Designing a minibinder against an SgcJ/EcaC family oxidoreductase

The target is a protein of the SgcJ/EcaC oxidoreductase family from Sphingomonadaceae, and the sequence used may be a single domain of it.

Target sequence: MMTDVTDAIHALLEAQEKAWQAGNAEAFSRTAAPDIVFTNVVGLFSVGRDPFEAQHRHIFATFYRGSSMRQTVERITCVRPDVVIVNTRTQVTGFGALPPAIVAHGDTLVTRLEQVLVQRDDGWRVGAFHNVVVHPDAAAATPPPVEGRLS

The binder is a helical chain of 68 residues, starting as: SYEDLSDEELERLIKETKEEAEAAEKKAQDMEDDPDNLKKMSELFILGLVLWNRYFELKAERKESKKR

The site on the target includes a helix running from Asp50 to Ala61, strand residues Leu44 to Ser46, and loops carrying Val42, Thr62, Phe63, Ala97 and Pro99. All structures and outcomes here are computed rather than measured, and real binding may differ. Each mutant is made from the best design so far, and the changes always refer to binder residues.

1. Q29L+L49I. Gln29, in the binder's first helix, rests on target Ala61. Leu49, in the second, lies against target Gln55 and His58, with a backbone hydrogen bond to Gln55. This mutant is predicted to bind less strongly than the starting design. It has no reliably predicted placement, so its contacts are unknown. Isoleucine branches close to the backbone and may fit poorly, though either change could be responsible.

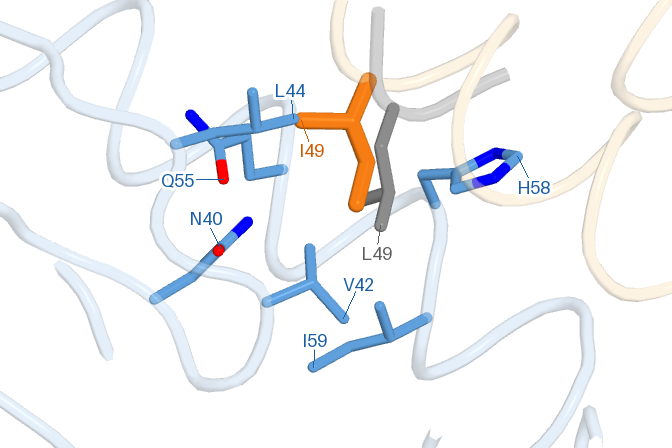
L49I near target Leu44, Gln55 and His58, with the old side chain gray, the new one orange and target residues blue. These views use one predicted model apiece and draw its polar contacts as dashes; the text follows the consensus of the predictions, so the two can differ.

2. S42I+N53L. Binder Ser42 grazes target Pro99 and Pro100, while Asn53 hydrogen-bonds to the backbone of target Phe45. Introduced together, these changes are a large setback for predicted binding. No dependable complex emerges. Leucine's side chain cannot form hydrogen bonds, which may leave the target's strand without a polar partner.

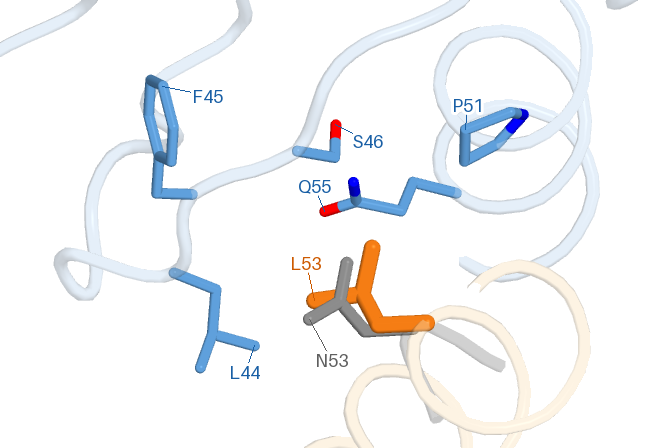
N53L beside target Leu44, Phe45 and Gln55.

3. E25H+L44R. Glu25, in the binder's first helix, hydrogen-bonds to target His58 and touches Ala61; binder Leu44 only brushes that histidine. This mutant is predicted to be a weaker binder than the starting design. Its position on the target is uncertain. Losing a carboxylate and adding a positive charge could both be unfavorable near a histidine.

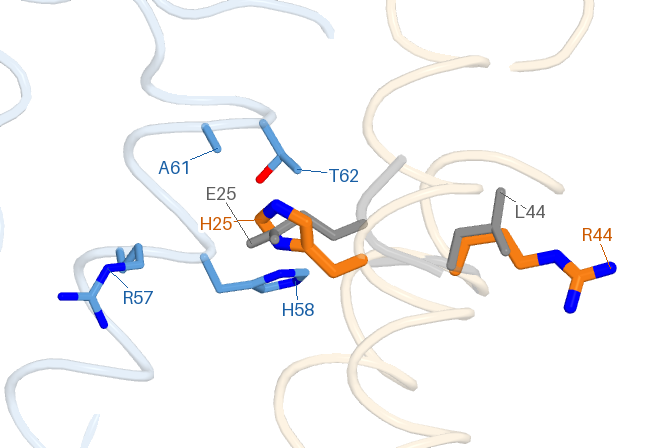
E25H+L44R with target Arg57, His58 and Ala61.

4. L49F+F56W. Binder Leu49 meets target Gln55 and His58, and Phe56, further along the second helix, covers target Asp50, Pro51 and Ala54. The prediction places this mutant below the best design so far. The model cannot settle on an arrangement. Both side chains grow, so crowding against the target helix is plausible.

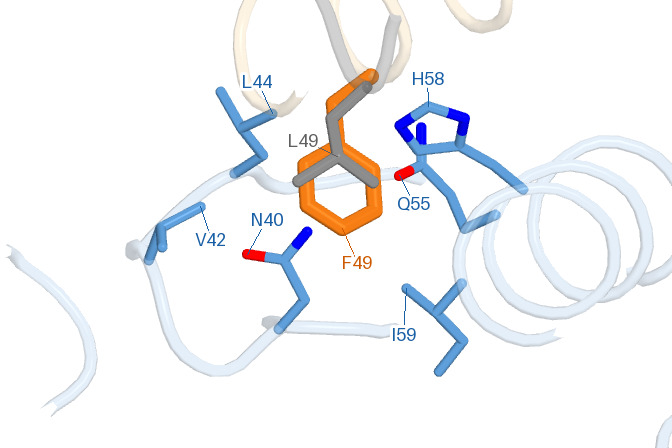
L49F among target Leu44, Gln55 and His58.

5. F45L+F56L. Binder Phe45 sits among target Ile59, Phe63, Pro99 and Ile102, with a backbone hydrogen bond to His58. Binder Phe56 covers the start of the target helix. One would expect this mutant to bind far more weakly than the starting design. It cannot be placed with confidence. Removing both rings may sacrifice too much nonpolar surface.

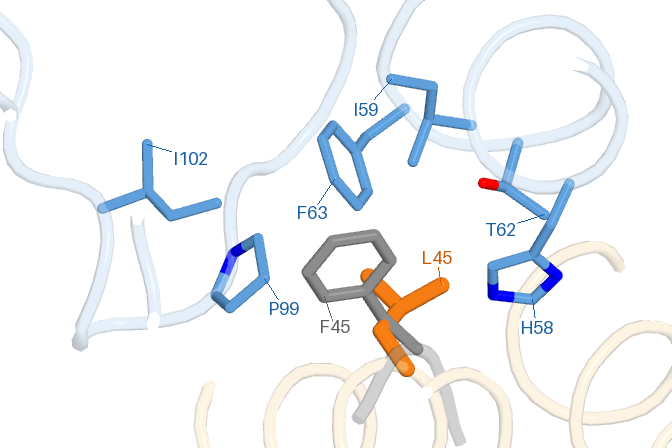
F45L facing target Ile59, Phe63, Pro99 and Ile102.

6. F45T+L49Q. Binder Phe45 occupies that same nonpolar pocket, one turn from Leu49 and its contacts with target Gln55 and His58. The mutant is expected to bind about as strongly as the starting design, which is retained. Thr45 reaches only target Thr62 and Phe63, though its backbone bond survives. Gln49 keeps leucine's contacts and adds target Leu44, while binder Asn53 gains a hydrogen bond to Gln55. These gains may offset the emptier pocket.

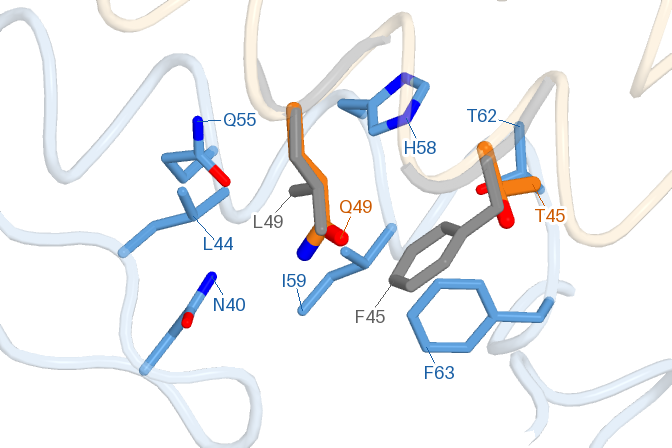
F45T+L49Q with target Leu44, Gln55, His58, Thr62 and Phe63.

7. A28F+F45M. Ala28, in the binder's first helix, scarcely reaches target Thr62; binder Phe45 contacts target Ile59, Phe63, Pro99 and Ile102. Together these changes improve predicted binding, and the mutant becomes the best design so far. Phe28 now lies on target Thr62 and Phe63. Met45 keeps Phe63 and Pro99 but loses both isoleucines, and binder Glu25 leaves target Ala61. The new ring may supply the gain, although neither change is tested alone.

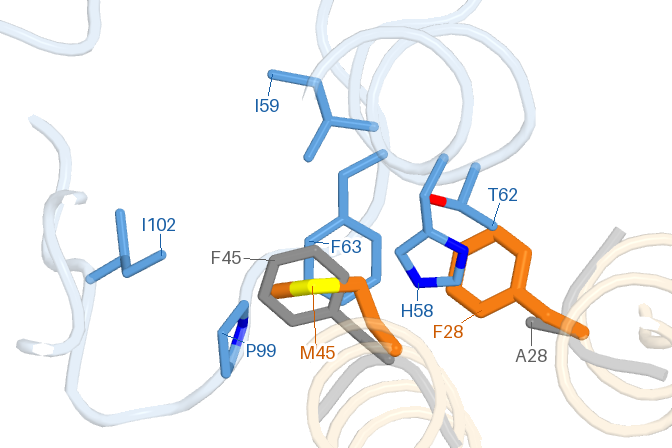
A28F+F45M around target Thr62, Phe63 and Pro99.

8. E25Q+D33L. Binder Glu25 hydrogen-bonds to target His58, and Asp33, in the loop between the binder's helices, skims target Gly96 and Ala97. Compared with the best design so far, this is a weaker binder in the prediction. Gln25 touches target His58 and Ala61 without the hydrogen bond, and Leu33 rests on Ala97. The lost bond may outweigh the added packing.

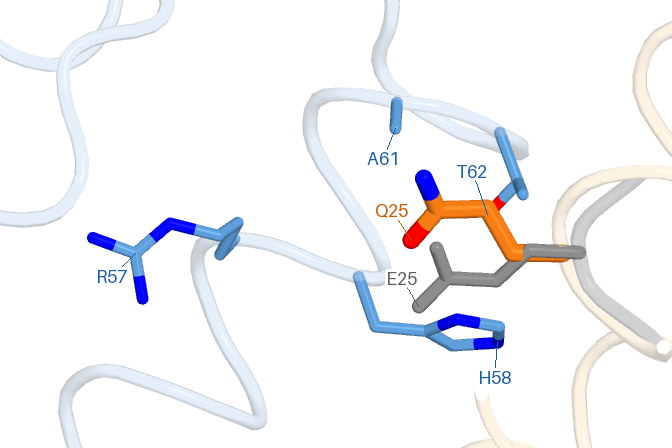
E25Q next to target His58 and Ala61.

9. M41L+L49I. Met41, in the binder's second helix, now has only slight contact with target Ala97, while Leu49 fits against target Leu44, Gln55 and His58. The calculation puts this mutant far below the best design so far. No trustworthy binding geometry is found. A second loss involving Ile49 casts suspicion on its branching, without isolating it.

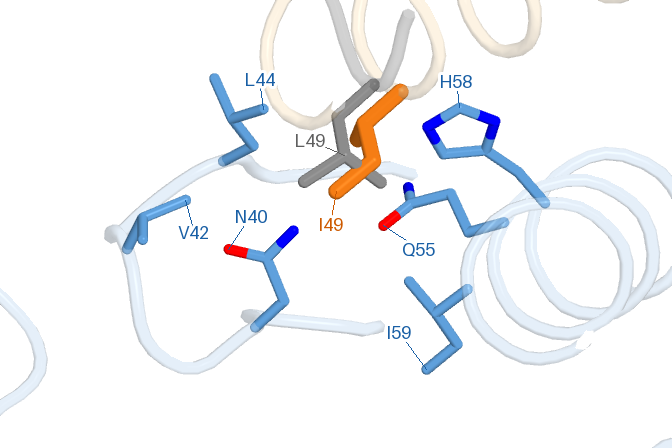
L49I with target Val42, Leu44, Gln55 and His58.

10. E25K+L49H. Binder Glu25 and Leu49 both contact target His58, the former through a hydrogen bond. This mutant would be expected to bind much more weakly than the best design so far. Its placement is unresolved. Lysine reverses the charge beside the target's histidine, and a rigid ring at 49 may fit badly, as suspected for phenylalanine.

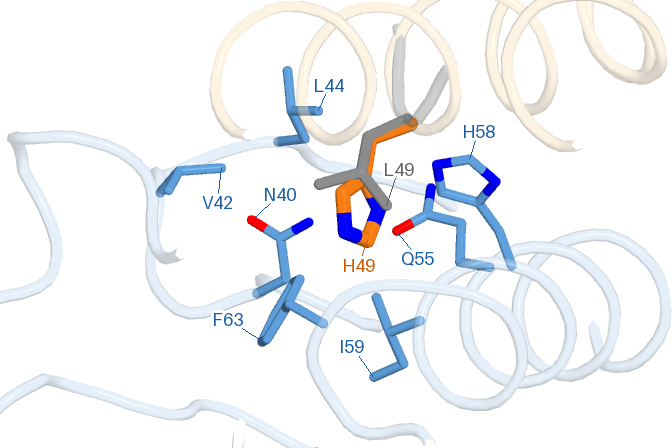
L49H beside target Leu44, Gln55 and His58.

11. D33L+M41W. Binder Asp33 and Met41 both lie at the fringe of target Ala97. The mutant is predicted to bind far less strongly than the best design so far. The model offers no convincing complex. Since Leu33 was accommodated in mutant 8, the bulky tryptophan is the likelier obstacle.

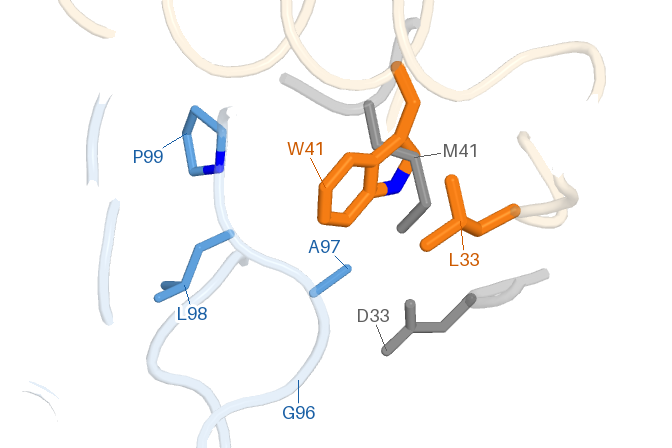
D33L+M41W by target Gly96, Ala97 and Pro99.

12. M45F+K67A. Binder Met45 touches target Phe63 and Pro99, whereas Lys67, near the binder's end, has no lasting target contact. These changes bring a large improvement in predicted binding, and both are carried forward. The restored Phe45 adds packing with target His58 and Ile59, and binder Leu38 shifts from target Ala97 to Phe63. Ala67 remains out of contact. A better filled pocket, now with Phe28 nearby, is the likely explanation, though Ala67 could act indirectly.

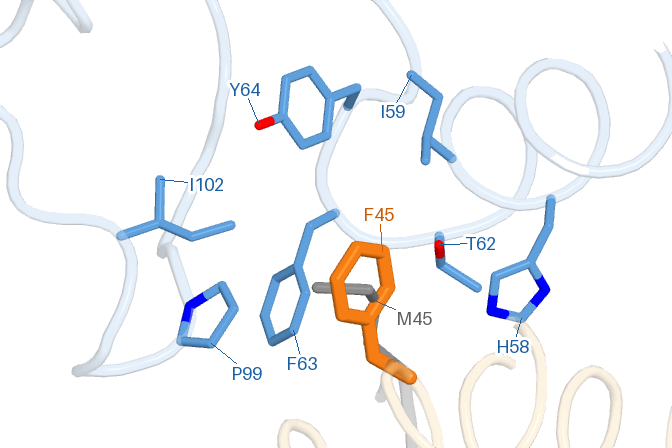
M45F among target His58, Ile59, Phe63 and Pro99.

13. L38I+L49K. Leu38, early in the binder's second helix, touches target Phe63, and Leu49 meets target Leu44, Gln55 and His58. This mutant is modelled as a weaker binder than the best design so far. Ile38 trades target Phe63 for Ala97. Lys49 adds target Val42 and hydrogen bonds to Gln55 and His58, while binder Met41 and Phe45 gain target Phe63 and Thr62, respectively. These contacts do not explain the decline, though burying lysine's charge may be costly.

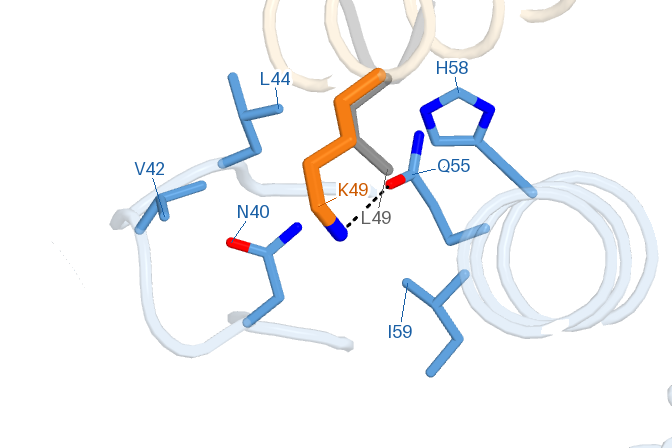
L49K with target Val42, Leu44, Gln55 and His58.

14. L49Q+F56K. Binder Leu49 lies beside target Gln55, and Phe56 covers target Asp50, Pro51 and Ala54. The prediction ranks this mutant far below the best design so far. Its docking is uncertain. Gln49 was tolerated in mutant 6, which points toward the loss of the ring at 56.

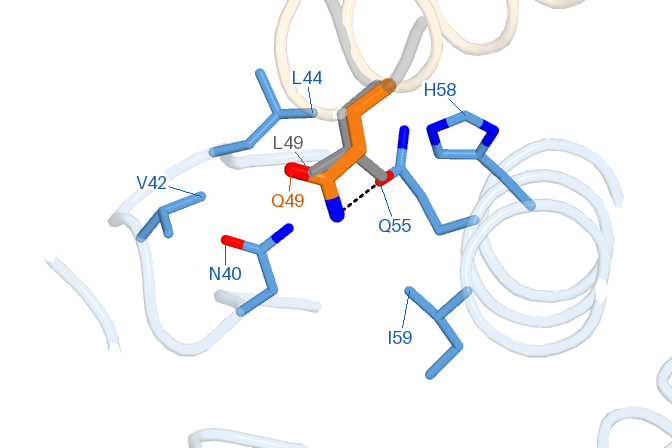
L49Q near target Leu44, Gln55 and His58.

15. E25D+F56R. Binder Glu25 bonds to target His58 and touches Ala61, while Phe56 lies over target Pro51 and its neighbors. One would expect much weaker binding from this mutant than from the best design so far. No reliable arrangement appears. Aspartate may be too short for the hydrogen bond, and arginine may replace the ring poorly despite the nearby target Asp50.

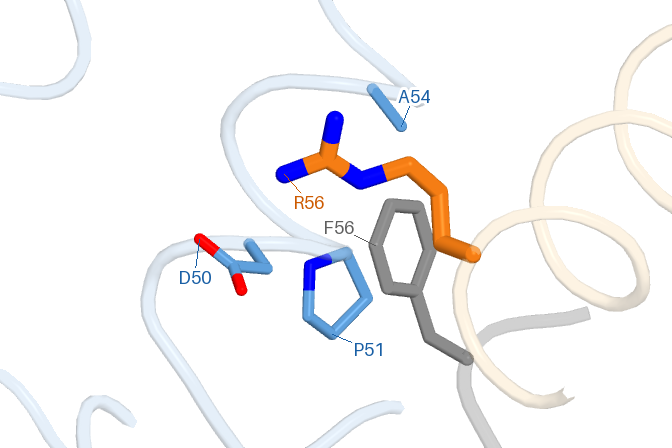
F56R opposite target Asp50, Pro51 and Ala54.

16. D33M+D36E. Binder Asp33 just reaches target Gly96 and Ala97; Asp36, in the second helix, makes no persistent target contact. The mutant is predicted to bind more strongly, and it becomes the best design so far. Met33 contacts both target Ala97 and Phe63, whereas Leu33 reached only the alanine. Its longer, flexible chain may extend the nonpolar cluster. Glu36 stays out of contact but could help by stabilizing the helix.

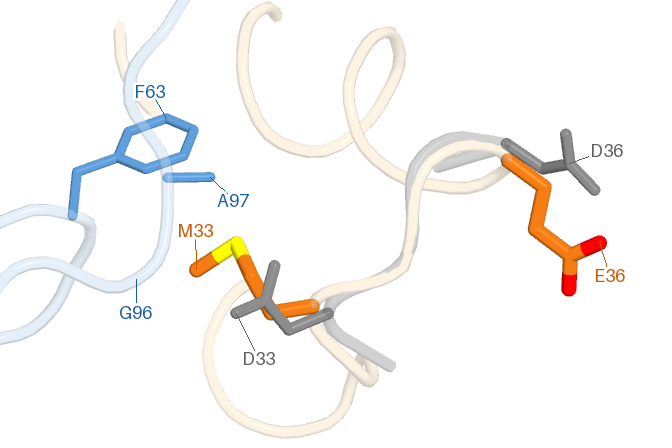
D33M+D36E with target Phe63, Gly96 and Ala97.

17. F28L+S65R. Binder Phe28 lies on target Thr62 and Phe63, and Ser65, late in the second helix, has no regular target contact. Introduced into this binder, the pair is a major setback for predicted binding. Leu28 keeps the same partners, and Arg65 finds none. Binder Leu38 loses target Phe63, while Ser42 gains target Pro100. The smaller side chain may loosen the cluster around Phe63, but the contacts only partly account for so large a drop.

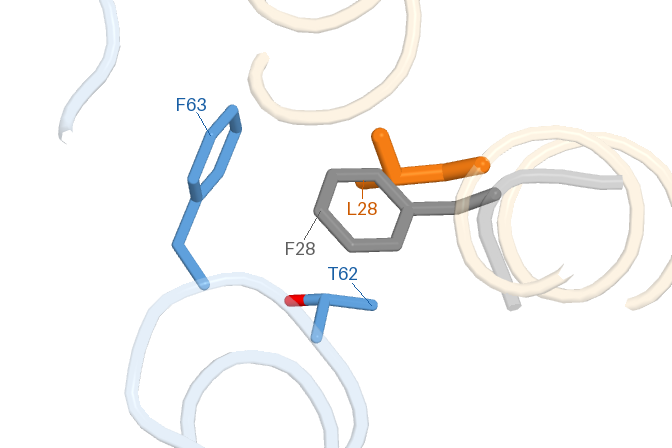
F28L against target Thr62 and Phe63.

The best design overall is mutant 16, which differs from the start by A28F+D33M+D36E+K67A. Its interface is modelled with confidence, and its predicted binding is far better than that of the starting design.

Final sequence: SYEDLSDEELERLIKETKEEAEAAEKKFQDMEMDPENLKKMSELFILGLVLWNRYFELKAERKESKAR

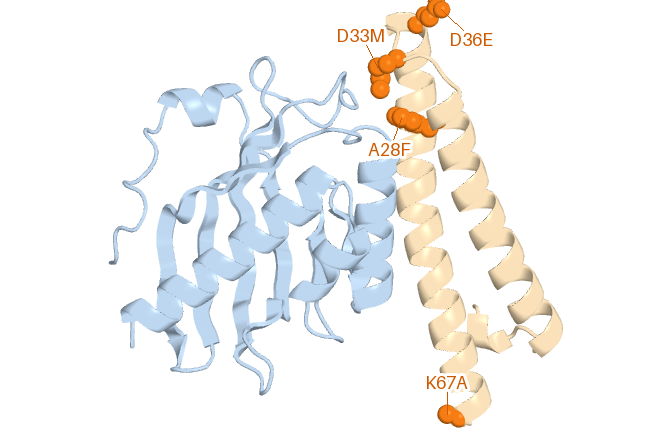
The final complex, with the target pale blue, the binder pale orange and side chains that differ from the start as orange spheres.

The predictions favor surrounding target Phe63 with nonpolar side chains: phenylalanine at binder positions 28 and 45, methionine at 33 and leucine at 38. Along the target helix, they favor Leu49 against Gln55 and His58, with glutamine tolerated in one pairing, and Phe56 over Pro51 and Ala54. Binder Ile46, Val50 and Trp52 also pack at the interface but are never varied. The favored polar contacts are binder Glu25 with target His58, and binder Asn53 with target Gln55 and the backbone of target Phe45.

The predictions argue against replacing Glu25, Asn53 or Phe56, shrinking Phe28, placing tryptophan at 41, or putting isoleucine, a ring or lysine at 49. Because every mutant carries two changes, each of these single-position preferences remains an inference.